Nanobody design against a SnoaL-like polyketide cyclase family protein

The target is a SnoaL-like polyketide cyclase family protein from Mycobacteriales.

Target sequence: MSSTTAHLANYPARYFAAWNQRDIDVALAVIADDIEWIDPSLPEPLTDRAGAKWFFESAWAAFPDIVFEPVGQPLVDERLGRVAHEWVMRGNYTGSGFPPGVEPTGNRFELGGCDVWNVDASGRAVRVRAFYDAGDFVRQLGLA

Starting nanobody, numbered sequentially along the chain: EVQLVESGGGLVQAGGSLRLSCVASGIGSSTDHMAWYRQPPGNERDWVATIFIDYFYYADSVKGRFTVSRDNAKNTLYLQMNSLEPEDTATYYCWDFLKDIWGQGTLVTVSS

Predicted complex (target, then binder):
């Protein structure tokens, strides 16, 4: 495995660990300052660290026990400097603050998806694209 | 930069109806991530309703009386308020909670 391929292949584990540790400093260390973050639960991309910080913290506030579990091995596209990884996201909707005003339902959720990251030479994502069924997520949360 | 302008407030008798508007403008503006809050005189802001994508949520105190709708062509969010009570007297604000932008508010006074 080339050092570039190893660099990309190791990124998803760092990203999942950042989410699973719920430590904002660890999380911001895996994303670039001018991140482009595209997520089905967002109507438009996040474009900076302040937006990314908000997204991490809002998710942790609503889902204090959220965890991402990788499925299989990462899929590396060395030529384009990107890596993809399937995951299962699990947690309980027991926290509040998102959506604003809405009482948490206490519902457990379990949802499969995939992220694709473009990773720079310093090991930070310059682009995150998440793919999952947002409608199913909202239904599992008891919000639809 | 996103800007929000509320309108439609005024004086109305108890049992009456009023429709508030929130016009969103500027690059990146949207009605997909909005909330209505109200601030009664001398009190903190209270949650009224939240709109997220195609989902609508209401505070218990307004369920069945208030309805949120929107007109995407006009980039406008509406709050239809029916069966108004004096306790609904407040300045009503719309909030773009992803951009953290608030409107200036519109005053609703419900007389007994």
């Amino acid at each position: 495995m080339s050092s570039t391929t190893a660099h990309l292949a190791n990124y998803p584990a760092r990203y999942f660990a950042a989410w699973n540790q719920r430590d904002i400093d660890v999380a911001l260390a895996v994303i670039a300052d001018d991140i482009e973050w595209i997520d089905p639960s967002l109507p438009e991309p996040l474009t900076d660290r302040a937006g990314a910080k908000w997204f991490f913290e809002s998710a942790w506030a609503a889902f204090p026990d959220i965890v991402f579990e990788p499925v299989g091995q990462p899929l590396v596209d060395e030529r384009l400097g990107r890596v993809a990884h399937e995951w299962v996201m699990r947690g309980n909707y027991t926290g509040s603050g998102f959506p604003p005003g809405v009482e948490p339902t206490g519902n457990r959720f379990e949802l499969g998806g995939c992220d694709v990251w473009n990773v720079d030479a310093s090991g930070r994502a310059v682009r995150v694209r998440a793919f999952y069924d947002a409608g199913d997520f909202v239904r599992q949360l008891g919000l639809a | 930069e996103v800007q929000l302008v509320e309108s439609g407030g005024g004086l109305v008798q108890a049992g009456g109806s009023l429709r508030l508007s929130c016009v969103a403008s500027g690059i990146g503006s949207s009605t997909d991530h909005m909330a209505w809050y109200r601030q009664p005189p001398g009190n903190e802001r209270d949650w009224v309703a939240t709109i997220f994508i195609d989902y609508f949520y209401y505070a218990d105190s307004v369920k069945g009386r208030f309805t949120v709708s929107r007109d995407n062509a006009k980039n406008t969010l509406y709050l239809q308020m029916n069966s108004l009570e004096p306790e609904d007297t407040a300045t009503y604000y719309c909030w773009d909670f992803l951009k953290d932008i608030w409107g200036q508010g519109t005053l609703v006074t419900v007389s007994s």

All structures and outcomes here are computed predictions, and none has been checked by experiment.

Relative to the starting design, which serves as the first reference, p.Trp95Phe makes the nanobody a poorer predicted binder. Trp95, in CDR3, packs against Pro100 in a target loop. The variant has no reliable pose, so its contacts are unknown. Proline rings stack well on aromatic faces, and the smaller phenyl ring may cover this one less effectively than the indole. Trp95 stays.

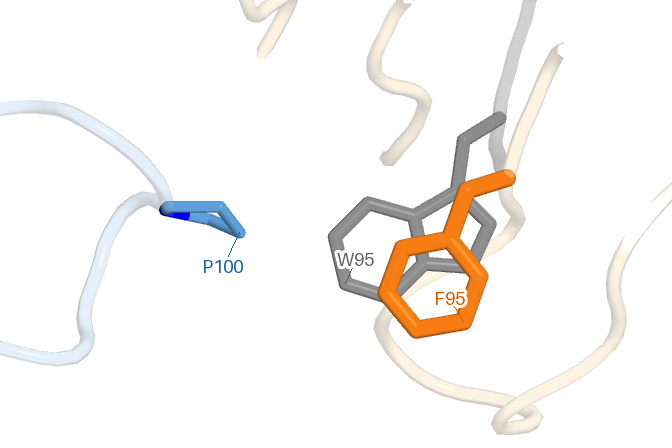
Binder substitution p.Trp95Phe beside target Pro100, with the old side chain gray, the new one orange and the target blue. These views use one predicted model apiece and draw its polar contacts as dashes; the description keeps to bonds found in a majority of the models.

With p.Gly28Asn, predicted binding comes out about equal to the reference. This CDR1 position only grazes target Glu44, whether it holds glycine or asparagine. Elsewhere, binder His33 gains a hydrogen bond to the backbone of target Ser41 and packs on Leu42, while binder Phe52 reaches target Pro99. These additions bring no net benefit, and Gly28 is kept.

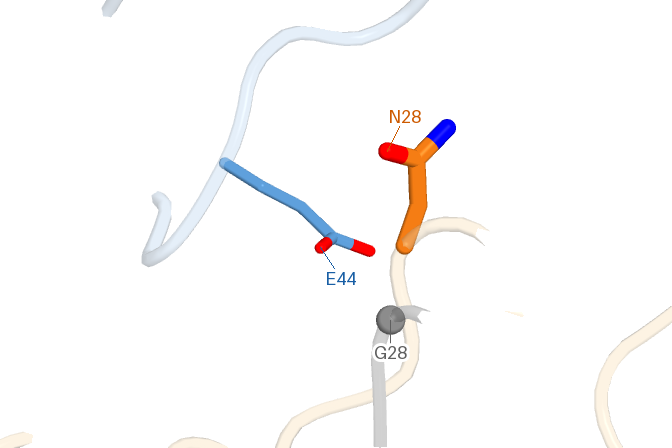
Binder substitution p.Gly28Asn with target Glu44.

Once p.Lys99Thr is introduced, the nanobody becomes a weaker binder in the prediction. Lys99, in CDR3, forms a salt bridge with target Glu44, whereas the threonine variant cannot be placed with confidence. A short, neutral side chain cannot replace that charge pairing, which plausibly accounts for the loss. Lys99 is retained.

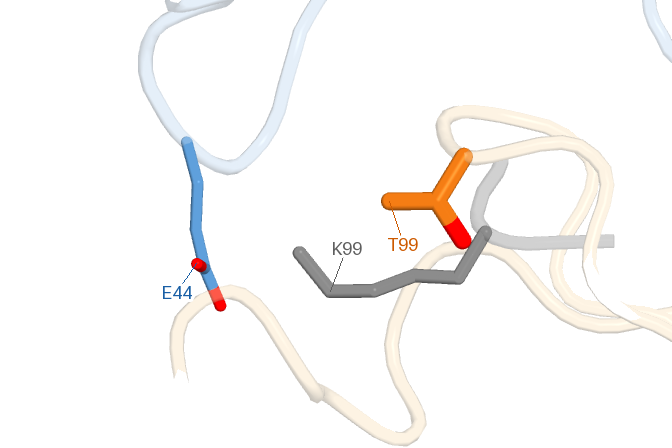
Binder substitution p.Lys99Thr with target Glu44.

Relative to the reference, p.Thr50Arg makes the nanobody a far poorer predicted binder. Thr50, in CDR2, hydrogen bonds to the backbone of target Pro100, a residue also contacted by binder Trp47 and Trp95. No dependable pose emerges with arginine. A long, charged side chain probably has no room where the target loop sits so close, and the substitution is dropped.

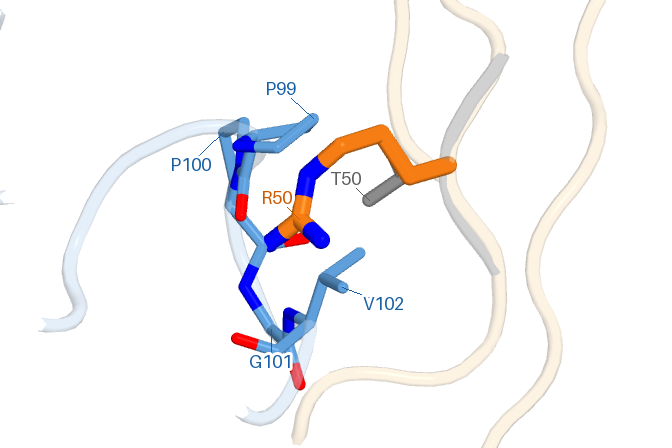
Binder substitution p.Thr50Arg, laid onto the earlier design's pose, with target Pro99, Pro100, Gly101 and Val102.

With p.Phe52Trp, predicted binding comes out stronger than for the reference. Phe52, in CDR2, packs only on target Phe98. Tryptophan keeps that contact, extends to target Ser41, Pro99 and Val138, and hydrogen bonds to the Ser41 backbone. The indole offers more surface and an NH donor that phenylalanine lacks, which seems to let it bridge two target loops and a helix. This variant becomes the reference.

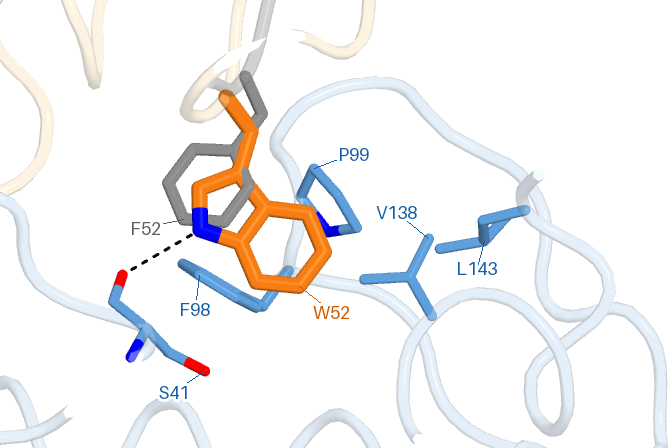
Binder substitution p.Phe52Trp with target Ser41, Phe98, Pro99, Val138 and Leu143.

Once p.Ile53Leu, p.Tyr57Phe and p.Leu98Arg are introduced together, the nanobody becomes a tighter predicted binder. In CDR2, Ile53 merely brushes target Pro40 and Ser41, whereas leucine packs on Ser41. Also in CDR2, Phe57 gives up the tyrosine's hydrogen bond to the target Leu143 backbone, keeps its packing on Val102 and Leu143, and adds Pro99.

In CDR3, binder Leu98 packs on target Leu42 and Trp54. Arginine keeps the Trp54 contact and trades Leu42 for a hydrogen bond to the target Pro45 backbone, also bringing positive charge near Glu44. Any of these changes could help, and this variant cannot separate them. All three enter the reference.

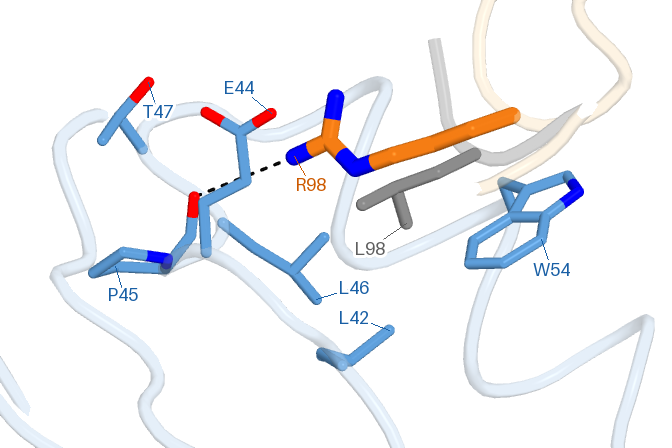
Binder substitution p.Leu98Arg with target Leu42, Glu44, Pro45, Leu46, Thr47 and Trp54.

Relative to the reference, p.Asp32Glu makes the nanobody an equivalent predicted binder. Aspartate and glutamate at this CDR1 position both pack on target Pro43. The extra methylene finds no new partner and the negative charge is unchanged, which fits the flat result. The substitution is not adopted.

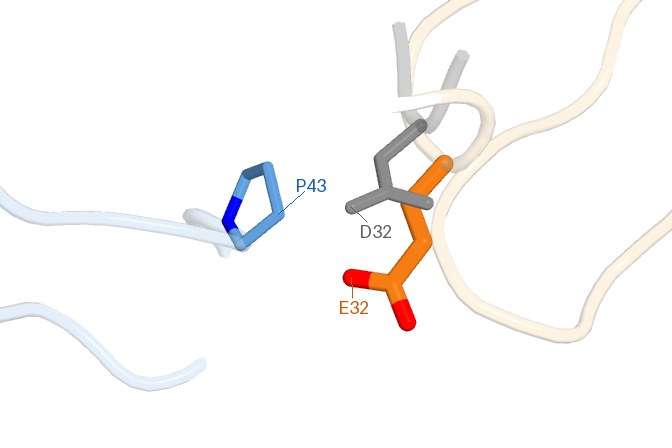
Binder substitution p.Asp32Glu with target Pro43.

With p.Tyr55Met, predicted binding comes out weaker than for the reference. Tyr55, in CDR2, lies against target Val138 in a helix and Ala144 at the end of the chain. Methionine holds on to Val138 but loses Ala144. A flexible, narrow side chain may cover this nonpolar patch less well than a broad ring, so Tyr55 stays.

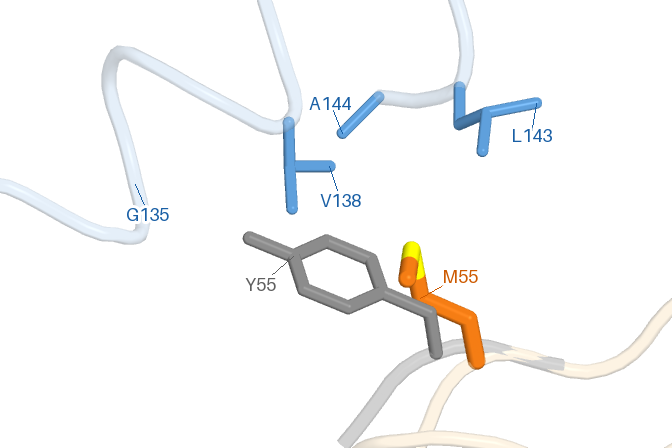
Binder substitution p.Tyr55Met with target Gly135, Val138, Leu143 and Ala144.

Once p.Phe97Trp is introduced, the nanobody becomes neither a tighter nor a weaker predicted binder. Phe97, in CDR3, packs on target Trp54, Phe98 and Pro100, and its backbone hydrogen bonds to Trp54. Tryptophan preserves the packing but not that bond, and binder framework residue Trp47 loses its hydrogen bond and packing with target Pro100. The site appears to tolerate a larger aromatic without rewarding it. Phe97 is kept.

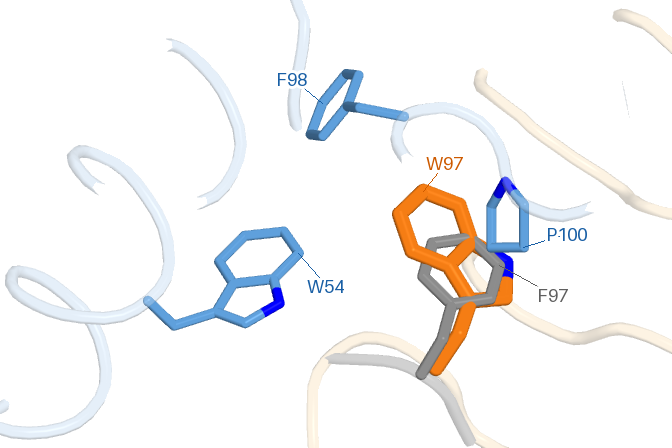
Binder substitution p.Phe97Trp with target Trp54, Phe98 and Pro100.

Relative to the reference, p.Phe97Ser makes the nanobody a far poorer predicted binder. Serine still touches target Pro100 but loses Trp54 and Phe98, and new packing of binder Trp52 on target Ser41 does not compensate. Binder Trp47 again loses its hold on Pro100. Since that also happens in the tolerated tryptophan variant, the likelier cause is the missing ring among the target's aromatic residues. Serine is rejected.

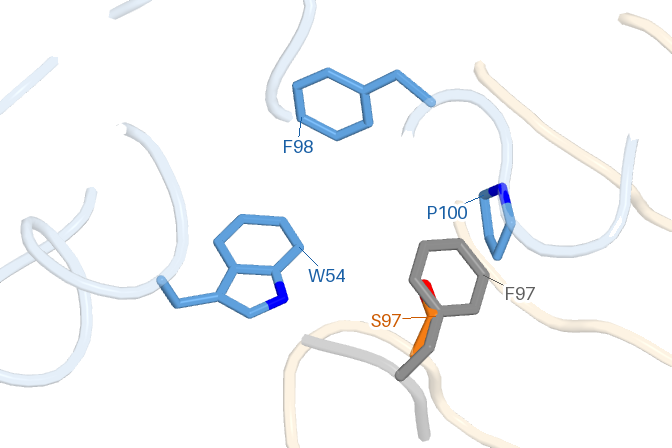
Binder substitution p.Phe97Ser with target Trp54, Phe98 and Pro100.

With p.Tyr55Glu, predicted binding comes out weaker than for the reference. Glutamate keeps the tyrosine's contact with target Ala144 but leaves Val138. Nearby, binder Trp52 loses Val138 and its hydrogen bond to the target Ser41 backbone while gaining Leu143, and binder Leu53 picks up Val138. A carboxylate is probably a poor match for this nonpolar surface and, like methionine, it lacks the broad ring. The reference is unchanged.

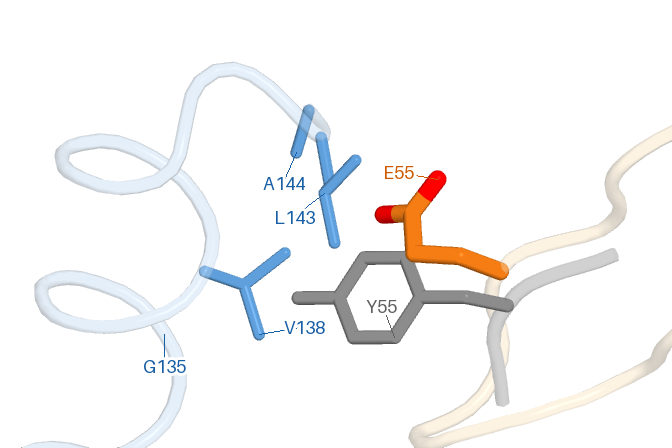
Binder substitution p.Tyr55Glu with target Gly135, Val138, Leu143 and Ala144.

Once p.Tyr55His is introduced, the nanobody becomes a weaker predicted binder. Histidine packs on target Val138 and Ala144 just as tyrosine does, so its own contacts do not explain the result. Elsewhere, the hydrogen bonds from binder Trp52 to target Ser41 and from binder Phe97 to target Trp54 disappear. Taken with methionine and glutamate, this suggests that the position needs a large ring and that a small polar one will not do. Tyr55 remains.

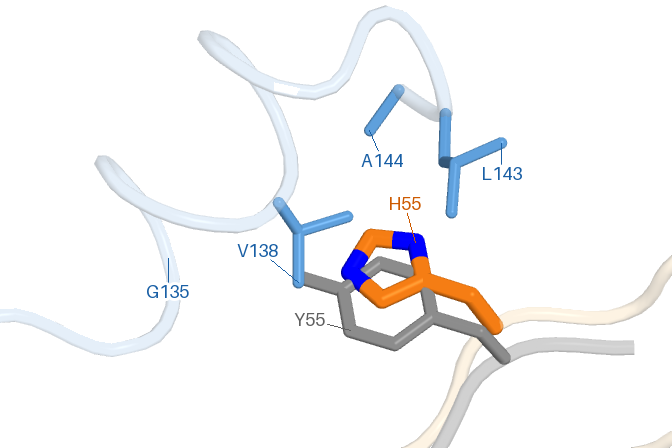
Binder substitution p.Tyr55His with target Gly135, Val138, Leu143 and Ala144.

Relative to the reference, p.Arg98Lys makes the nanobody a poorer predicted binder. Both CDR3 side chains pack on target Trp54, but lysine exchanges the hydrogen bond to the target Pro45 backbone for a salt bridge with Glu44. Positive charge alone therefore seems insufficient. The flat guanidinium group, with its several donors, may fit better between the loop backbone and the tryptophan. Arg98 is retained.

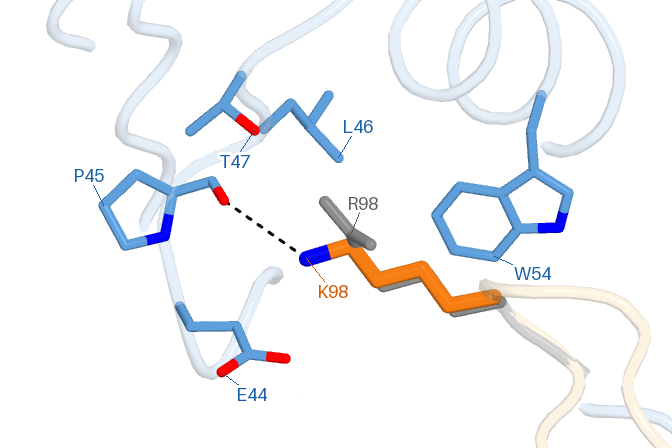
Binder substitution p.Arg98Lys with target Glu44, Pro45, Leu46, Thr47 and Trp54.

With p.Asp32Asn, predicted binding comes out stronger than for the reference. Asparagine keeps the CDR1 packing on target Pro43 and adds a hydrogen bond to Glu44. The amide can donate to a carboxylate that aspartate or glutamate would tend to repel, which would also explain why merely lengthening the acid makes no difference. This variant becomes the reference.

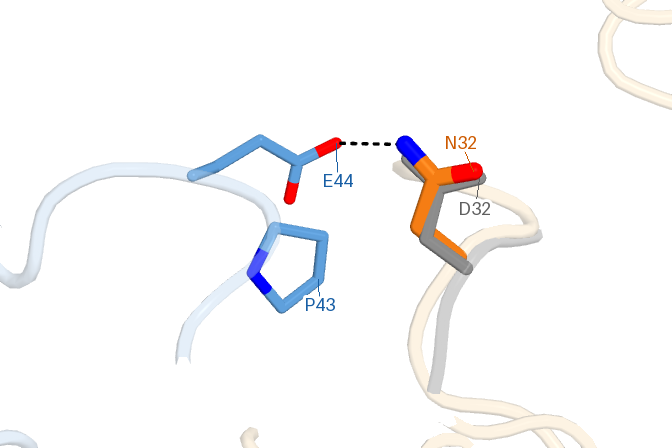
Binder substitution p.Asp32Asn with target Pro43 and Glu44.

Once p.Leu53Tyr is introduced, the nanobody becomes a much weaker predicted binder. Leu53 packs on target Ser41, whereas tyrosine lies against Pro43 instead. Its CDR2 neighbors change too: Trp52 gains target Trp54 but loses Pro99 and Val138, and Tyr55 loses target Ala144. The bulky ring appears to push these aromatic residues out of place, so Leu53 stays.

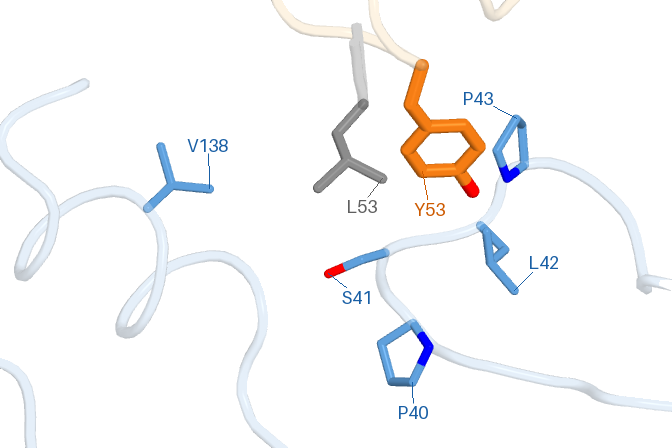
Binder substitution p.Leu53Tyr with target Pro40, Ser41, Leu42, Pro43 and Val138.

Relative to the reference, p.Ser29Ala, p.Phe56Thr and p.Phe97Pro together make the nanobody a poorer predicted binder. Positions 29 in CDR1 and 56 in CDR2 have no stable target contact before or after. Pro97 keeps the backbone hydrogen bond to target Trp54 and the packing on Pro100, but no longer packs on Trp54 or Phe98. Binder His33 moves against those two residues, binder Asn32 packs on target Glu44, and binder Arg98 loses target Leu46. Removal of the aromatic ring at 97 is a plausible cause, given the serine result, but it is not isolated here. None of the three is adopted.

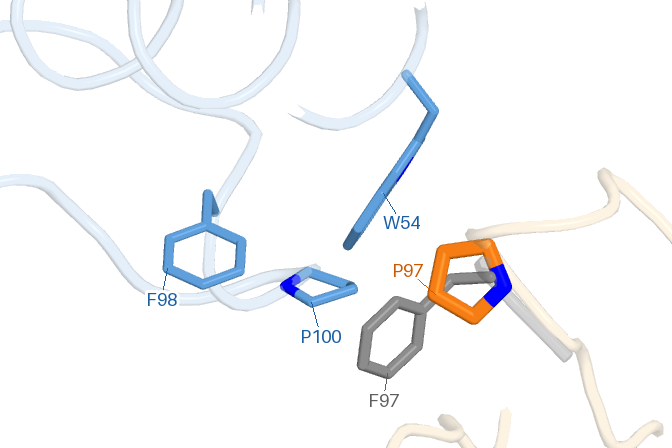
Binder substitution p.Phe97Pro with target Trp54, Phe98 and Pro100.

With p.Ser29Ala alone, predicted binding comes out about equal to the reference. Neither serine nor alanine contacts the target consistently. The loss in the preceding variant therefore more likely comes from p.Phe56Thr, p.Phe97Pro or their combination. Ser29 is kept.

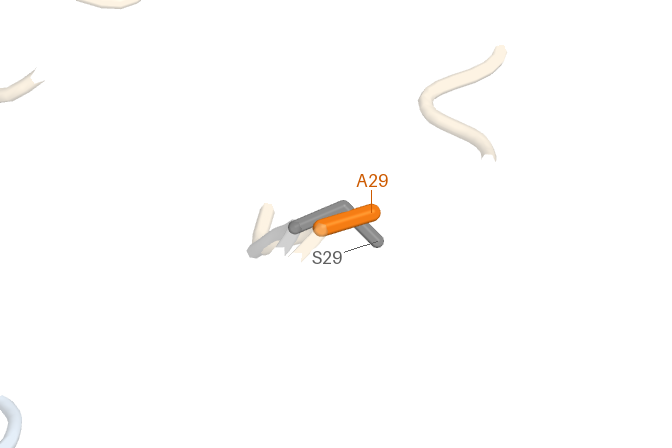
Binder substitution p.Ser29Ala, with no target residue close enough to be drawn.

The best design overall carries p.Asp32Asn, p.Phe52Trp, p.Ile53Leu, p.Tyr57Phe and p.Leu98Arg. It is predicted to bind far better than the starting nanobody, and its interface is modelled with confidence.

Final sequence: EVQLVESGGGLVQAGGSLRLSCVASGIGSSTNHMAWYRQPPGNERDWVATIWLDYFFYADSVKGRFTVSRDNAKNTLYLQMNSLEPEDTATYYCWDFRKDIWGQGTLVTVSS

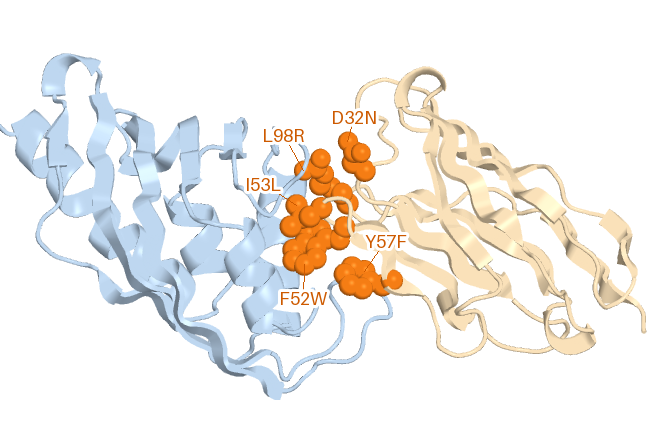
The whole final complex, with the target pale blue, the binder pale orange and the side chains that differ from the start shown as orange spheres.

The predictions favor a binder that surrounds the target loop from Phe98 to Val102 with aromatic side chains. Binder Trp47, Trp95 and Phe97 pack on target Pro100, while Trp47 and the small Thr50 hydrogen bond to its backbone. Position 97 does best with phenylalanine or tryptophan, which also reach target Trp54 and Phe98. In CDR2, tryptophan at 52 links target Ser41, Phe98, Pro99 and Val138, and tyrosine at 55 covers Val138 and Ala144. Binder Leu53 rests on target Ser41, and Phe57 on Pro99, Val102 and Leu143, although the individual benefit of these two substitutions is unresolved.

Around target Glu44, the predictions favor hydrogen bond donors and positive charge. In the final model, binder Ser30 and Asn32 hydrogen bond to it, while Asn32 and His33 pack on the adjacent Pro43. Binder Arg98 pairs with the Glu44 carboxylate, bonds to its backbone and packs on target Leu46 and Trp54. Binder Lys99 shows no contact in that model, but is worth keeping given the earlier predicted loss with threonine.

The predictions disfavor bulk at binder positions 50 and 53, a smaller ring at 95, serine at 97, lysine in place of Arg98, an acid at 32, and methionine, glutamate or histidine in place of Tyr55. The substitutions tried at 28 and 29, which have little or no contact with the target, leave predicted binding essentially unchanged.